# A minibinder against a mycobacterial DUF732 protein

The target is a DUF732 domain-containing protein from Mycobacterium, and the sequence used may be one domain of it. The binder is an 85-residue helical miniprotein.

Target sequence: MTAAVLAALILAPVARADQNDVAYLQELNALGLTPATLNLTSPAAEIGLAQRICLDLGPAGGGASPNELVTNMNRSFPNLDRNHLQLLVSEAVDHYCPNVLPRPLPWADPCYGGPASVDQQGEYQCRSSQ

Starting binder: SSKEKEEKLVELLKRYKPEMSEELIRKIAKALAENPKLVKELKKIAEKEIAEMKGMTIEQQGAKSGGLTKDHIKKLLKEMEEILK

Structure prediction before any mutation:
């Protein structure tokens, strides 16, 4: 494996045009989140943005909550409302890092931030607060 | 040992590339552990990438570089060098 191949794998968006990439880009397009809307150069850059979102929510991120991430992204995308930014984060997580968080995103949380558990069937269950 | 270095590289790459499959991460880690000189070449390529990020927001940097900011690229390469010493 050459240094150029390593650099392409580590330092560039990995746009393979597989079914997952196509689905992600189709969902963004349906939401009006095109490269032009996001001030990006290409659909590959939209995939790179999903990778950025995944990194921020994961252990190498700065510890920002999903709500803090959306607030910070609004500074970079002042023409997008909060709902569009929340949907962008949802699509990135769903397609590229669905297990990055132990819990659903706050705007998709059926327990509205209250106590929760996962049962033996993998179903998300809301619990009474103590 | 080369195997110990490989496992440390796997854990490092999982942090910086959370979307990347474990299979691909292990292939990259093995290649770096077997040929540590590749890190020097990767640093030269990364320096060019970082220079091209002048004036970009962190979102634009990540969109260009597969999720990584300038600072993440520098940290990742520094940690790779430390593991491969």
């Amino acid at each position: 494996m050459t240094a150029a191949v390593l650099a392409a794998l580590i330092l560039a968006p990995v746009a393979r045009a597989d079914q997952n990439d196509v689905a992600y880009l189709q969902e963004l397009n349906a939401l009006g989140l095109t490269p032009a809307t996001l001030n990006l150069t290409s659909p590959a850059a939209e995939i790179g943005l999903a990778q950025r979102i995944c990194l921020d929510l994961g252990p190498a991120g700065g510890g920002a909550s999903p709500n803090e991430l959306v607030t910070n992204m609004n500074r970079s995308f002042p023409n997008l409302d909060r709902n569009h930014l929340q949907l962008l984060v949802s699509e990135a997580v769903d397609h590229y890092c669905p297990n990055v968080l132990p819990r659903p995103l706050p705007w998709a949380d059926p327990c509205y931030g209250g106590p929760a558990s996962v049962d033996q069937q993998g179903e998300y269950q809301c619990r009474s607060s103590q | 040992s080369s195997k110990e270095k490989e496992e440390k590289l796997v854990e490092l790459l999982k942090r910086y590339k959370p979307e990347m499959s474990e299979e691909l991460i292990r292939k990259i880690a093995k290649a770096l552990a077997e040929n540590p000189k590749l890190v020097k070449e990767l640093k030269k390529i990364a320096e060019k990438e970082i220079a091209e990020m002048k004036g970009m927001t962190i979102e634009q940097q990540g969109a260009k570089s597969g999720g990584l900011t300038k600072d993440h690229i520098k940290k990742l390469l520094k940690e790779m060098e430390e593991i491969l010493k």

The site includes the target's hydrophobic N-terminal helix (A3 to I10) and the loop after it (L11 to R16). It continues along the helix bearing A45, L49, Q51, R52 and L55 to P59, A60, S76 and F77.

All structures are computed, and each effect comes from comparing predicted interfaces, not from measurement. Every trial modifies the best design so far, called the reference.

## Around target R52, L55 and A60

Trial 1 makes Y16F+T69M, and predicted binding is much weaker. In the reference, Y16 of binder helix 1 packs against target A60, while loop residue T69 grazes target R52. The variant cannot be placed reliably on the target. Both substitutions remove a hydroxyl, but their effects cannot be separated.

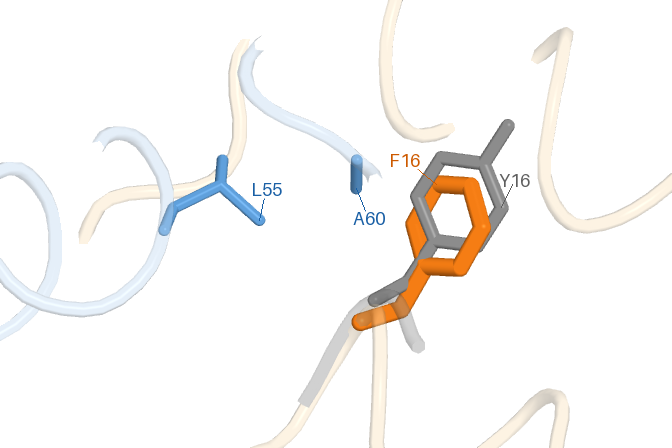
Y16F near target L55 and A60, with the old side chain gray, the new one orange and target residues blue. Dashes in these pictures mark polar contacts in a single prediction; some don't hold up in repeat predictions, and the text doesn't count them.

Trial 2, L68K, is predicted to be strongly deleterious. L68, in the loop between binder helices 4 and 5, lies against target I10 and L55; with lysine, no dependable binding geometry emerges. A charged amine is probably hard to accommodate between these two hydrocarbon side chains.

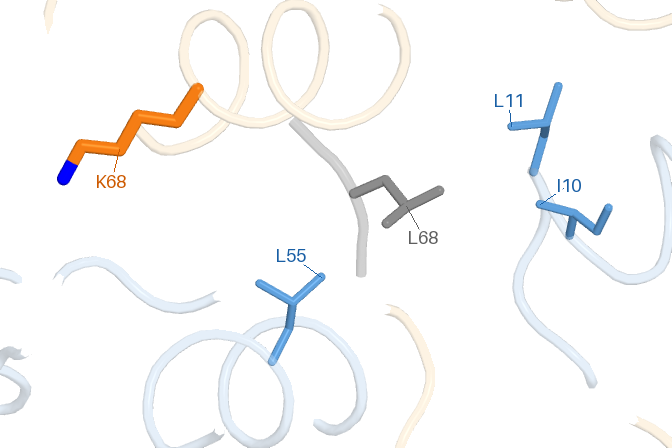
L68K with target I10, L11 and L55, the variant laid onto the earlier design's pose.

With G62A+S65A in trial 3, the modelled interface deteriorates sharply. Both positions are in binder helix 4. G62 only brushes target G48 and R52, whereas A62 presses against R52. Position 65 stays in light contact with target I10 to A12. Elsewhere, binder E59 loses target L49, and binder A63 loses target L40 and L49. The helix may be nudged out of place, though this trial cannot show which substitution is responsible.

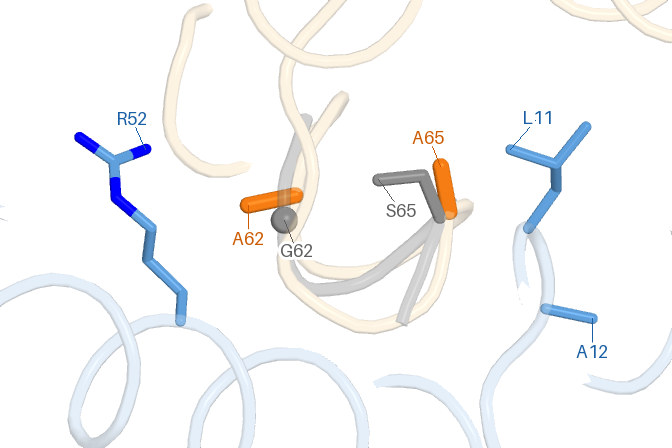
G62A+S65A with target L11, A12 and R52.

## The target's N-terminal helix and following loop

Trial 4 introduces L24E, and predicted binding is stronger. L24, in binder helix 2, packs on target L9; glutamate instead forms a salt bridge with target R16. Pairing with this positive charge appears to be worth more than the hydrophobic contact it replaces. L24E enters the reference.

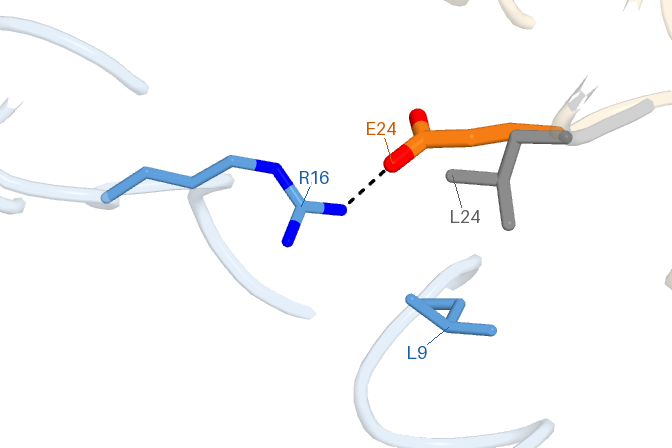
L24E with target L9 and R16.

In trial 5, E41L+G66A makes predicted binding far weaker. E41 of binder helix 3 rests on target A3, and loop residue G66 lies close to target I10 to P13 and Q51. The variant's position on the target is uncertain. A methyl group may crowd the space around G66, but the loss of glutamate could also matter.

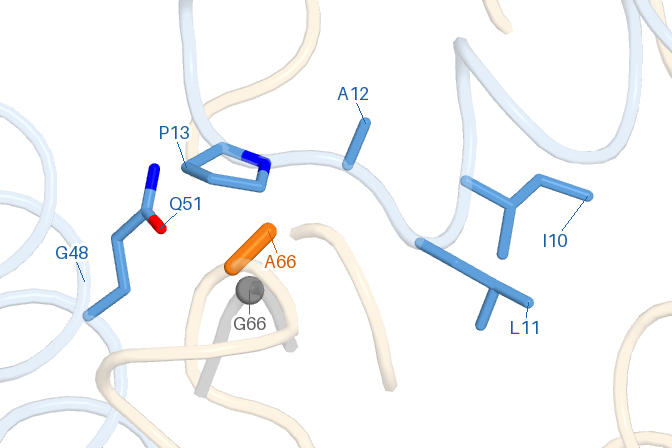
G66A with target I10, L11, A12, P13, G48 and Q51.

The substitutions in trial 6 are E19M+S65A, and the modelled interface improves. In the loop after binder helix 1, E19 hydrogen-bonds to target Q51 and packs on Q51 and Y96. Methionine gives up the hydrogen bond but keeps the packing, perhaps at a lower cost in shedding water. A65, like serine, only skims the target loop around A12. Binder L68 gains packing on target L55, and binder H72 gains a hydrogen bond to the backbone of target A60.

Neither substitution can be credited alone, and both are carried forward. Alanine is evidently acceptable at 65 here, which turns suspicion for trial 3 toward G62A.

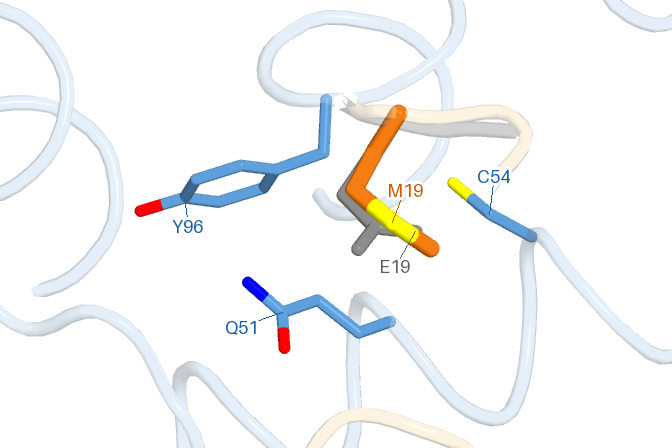
E19M with target Q51, C54 and Y96.

Trial 7 tests the next loop position with M20L, which is predicted to be beneficial. M20 has only marginal contact with target L9, whereas leucine packs against target V14. Binder M19 also gains V14 while leaving target Y96. The two side chains seem to form a small hydrophobic cluster around the valine. The reference now includes M20L.

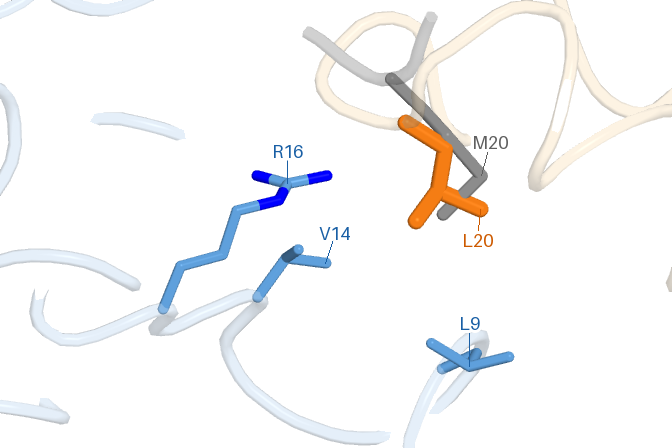
M20L with target L9, V14 and R16.

## Margins of binder helices 5, 2 and 4

For L76Q in trial 8, predicted binding is weaker. Leucine and glutamine at this position in binder helix 5 both make only slight contact with target I10, so the changes lie elsewhere. Binder Y16 loses target A60, binder K17 loses its hydrogen bond to the backbone of target I10, and binder L68 stops packing on I10. Binder T57 gains a hydrogen bond to target S76, but binder E59 approaches the like-charged target D56. Leucine may help hold the binder's contact residues in position.

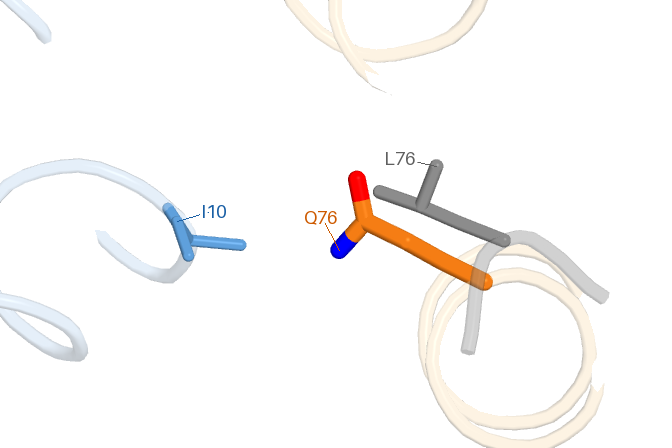
L76Q beside target I10.

Trial 9, K27L, is predicted to be neutral. K27 in binder helix 2 hardly reaches target M1, while leucine packs against it. Covering this terminal, probably mobile residue seems to add little, and K27 stays.

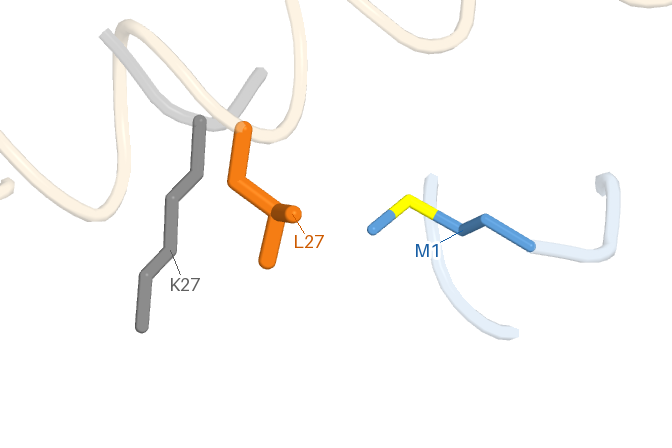
K27L beside target M1.

Trial 10 makes K64Y and leaves predicted binding about the same. K64 in binder helix 4 skirts target L11 to P13. Tyrosine instead packs on target L40, T41 and A45 and hydrogen-bonds to the T41 backbone, while binder Q60 gains a hydrogen bond to the backbone of target N39. The contacts do not explain why this brings no gain. K64Y is not kept.

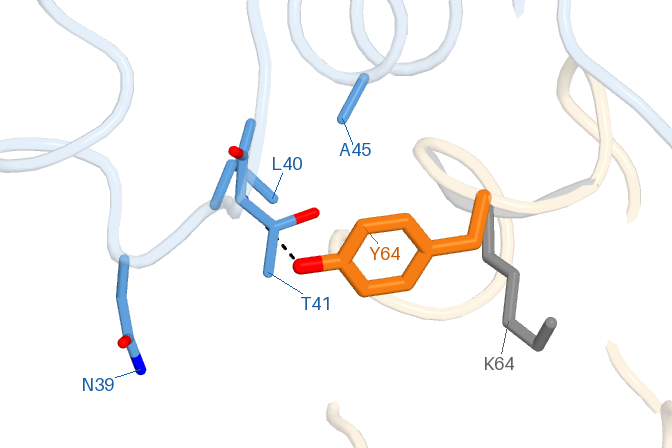
K64Y with target N39, L40, T41 and A45.

## Binder helices along both parts of the site

Trial 11 combines R15K+G62A, and the modelled interface deteriorates markedly. R15 in binder helix 1 lies on target P59, whereas lysine lies on target A60. A62 again presses on target R52, and binder E59 again loses target L49. Binder G67 also loses its backbone hydrogen bond to R52, and binder T69 its packing there. The resemblance to trial 3 suggests that a methyl at 62 disturbs the fit around this arginine, although G62A is never tested alone.

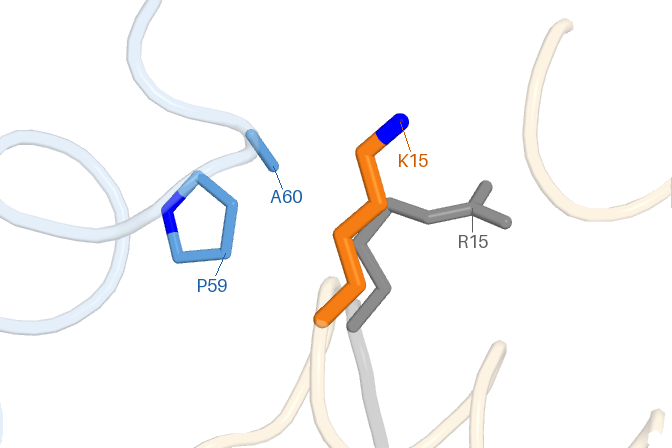
R15K with target P59 and A60.

K75R, in trial 12, has no appreciable effect on predicted binding. Neither side chain at this position in binder helix 5 makes lasting contact with the target, and the charge is conserved. The reference keeps lysine.

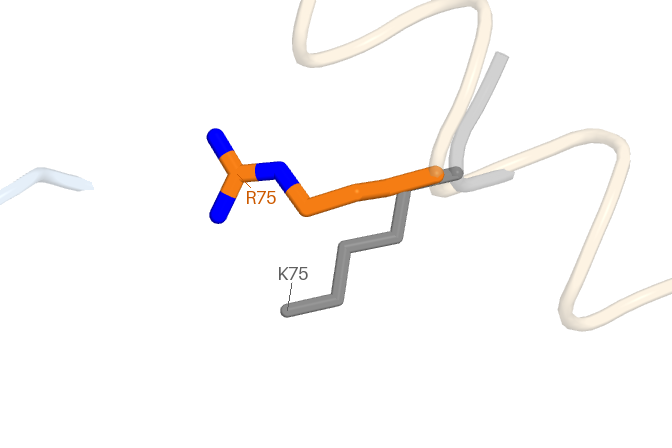
K75R, with no target residue close enough to be drawn.

In trial 13, L32Y+A63G is predicted to be deleterious. L32 of binder helix 2 packs on target L6, and tyrosine extends that contact to I10. Nearby packing rearranges: binder L13 and L42 gain target I10, binder A31 moves from target M1 to L6, and binder L38 and I45 lose target L6 and A3, respectively. In helix 4, A63 nestles against target L40, A45 and L49, which glycine only grazes. Either the lost methyl or the bulkier ring could account for the decline.

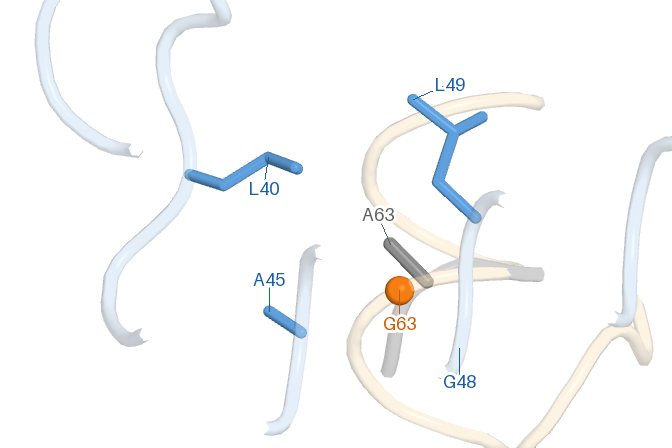
A63G with target L40, A45, G48 and L49.

Trial 14 pairs E24D+I73Y, and predicted binding is much weaker. In the reference, E24 forms the salt bridge with target R16, and I73 of binder helix 5 packs on target L11. The variant has no trustworthy bound arrangement. Aspartate may be too short to reach the arginine, or tyrosine too large for the space beside L11.

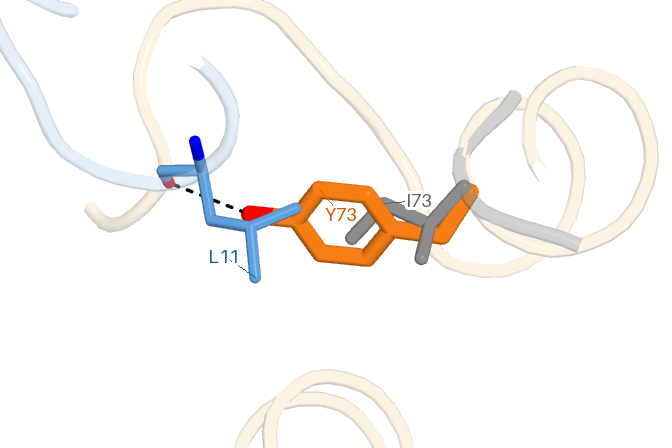
I73Y beside target L11.

## From the target's N-terminus to P59 and A60

With L38M in trial 15, the modelled interface is about as good as before. Methionine at this position in binder helix 3 covers target A3 and L6 just as leucine does, although binder E41 loses its contact with A3. Either hydrophobic side chain seems adequate, and L38 is retained.

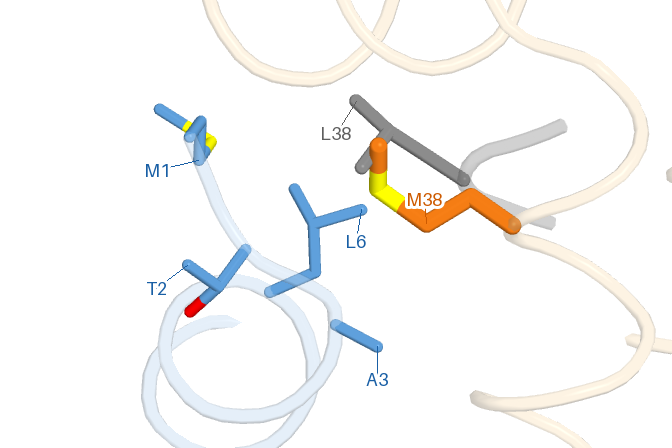
L38M with target M1, T2, A3 and L6.

Trial 16, A65E, is predicted to be highly deleterious. A65 in binder helix 4 sits lightly against target I10 to P13, and the glutamate variant cannot be positioned with confidence. Since serine and alanine both fit, the likely problem is a longer, charged side chain facing a nonpolar stretch with no counter-charge.

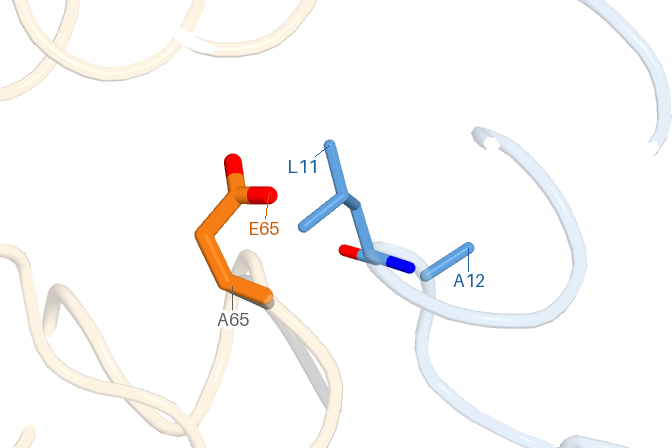
A65E with target L11 and A12.

Trial 17 makes R15M, and predicted binding is essentially unchanged. The contact from binder helix 1 shifts from target P59 to A60, as it does with lysine. Neither the P59 contact nor the positive charge appears essential, which further implicates G62A in trial 11. R15 stays.

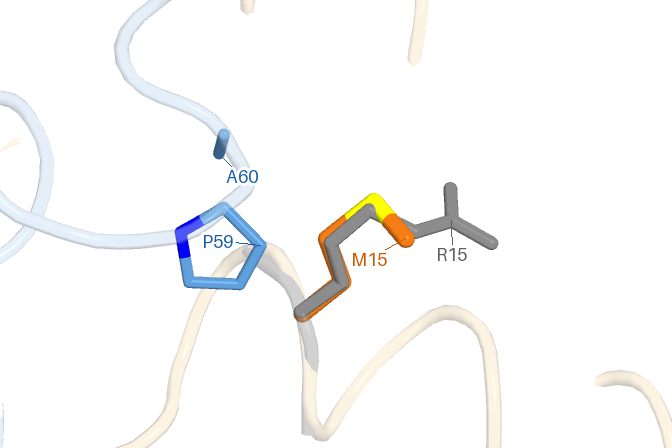
R15M with target P59 and A60.

Under K17W+G66Y in trial 18, the modelled interface deteriorates severely. Both are binder loop positions. K17 packs on target I10 and hydrogen-bonds to its backbone, while G66 lies close to target A12, P13, G48, Q51 and L55. No reliable complex is predicted for the variant. An aromatic ring could crowd either spot; both variants that replace G66 fare badly, but each carries a second substitution.

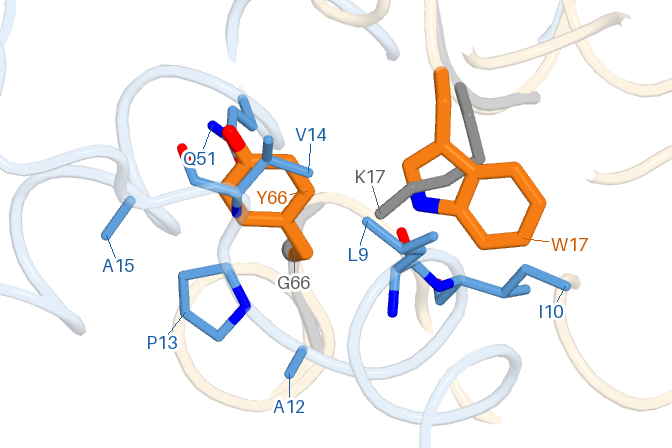
K17W+G66Y with target L9, I10, A12, P13, V14, A15 and Q51, the variant laid onto the earlier design's pose.

## The full interface

The best design is the reference from trial 7, carrying E19M+M20L+L24E+S65A. Its interface is confidently modelled, and its predicted binding is far stronger than that of the starting design.

Final binder: SSKEKEEKLVELLKRYKPMLSEEEIRKIAKALAENPKLVKELKKIAEKEIAEMKGMTIEQQGAKAGGLTKDHIKKLLKEMEEILK

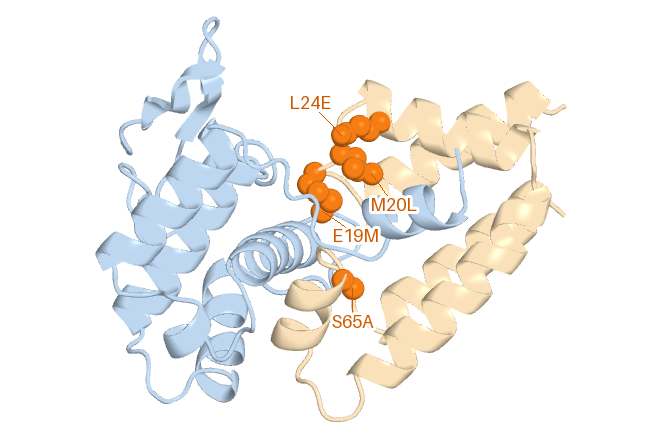
The final complex, with the target pale blue, the binder pale orange and side chains that differ from the start as orange spheres.

The predictions favor a hydrophobic surface around the target's N-terminal helix. Binder I28, L32, L38, L42, I45, L68 and I73 cover target A3 to L11, with L68 also reaching target L55 and K17 hydrogen-bonding to the backbone of target I10. At the following target loop, they favor leucine at binder position 20, packing with M19 on target V14, and glutamate at 24, paired with target R16.

Along the target's A45 to L55 helix, the favored binder residues are small: glycine at 62 and 66, and alanine at 63 and 65. The evidence for 62, 63 and 66 comes only from paired substitutions. This arrangement lets binder G67 and H72 hydrogen-bond to target R52, and binder E59 reach target L49, S76 and F77.

The clearest things to avoid are charged replacements at binder positions 65 and 68, and a polar one at 76. The tested changes at 15, 27, 38, 64 and 75 make little difference on their own, and extra contacts at the margins bring no predicted gain in binding.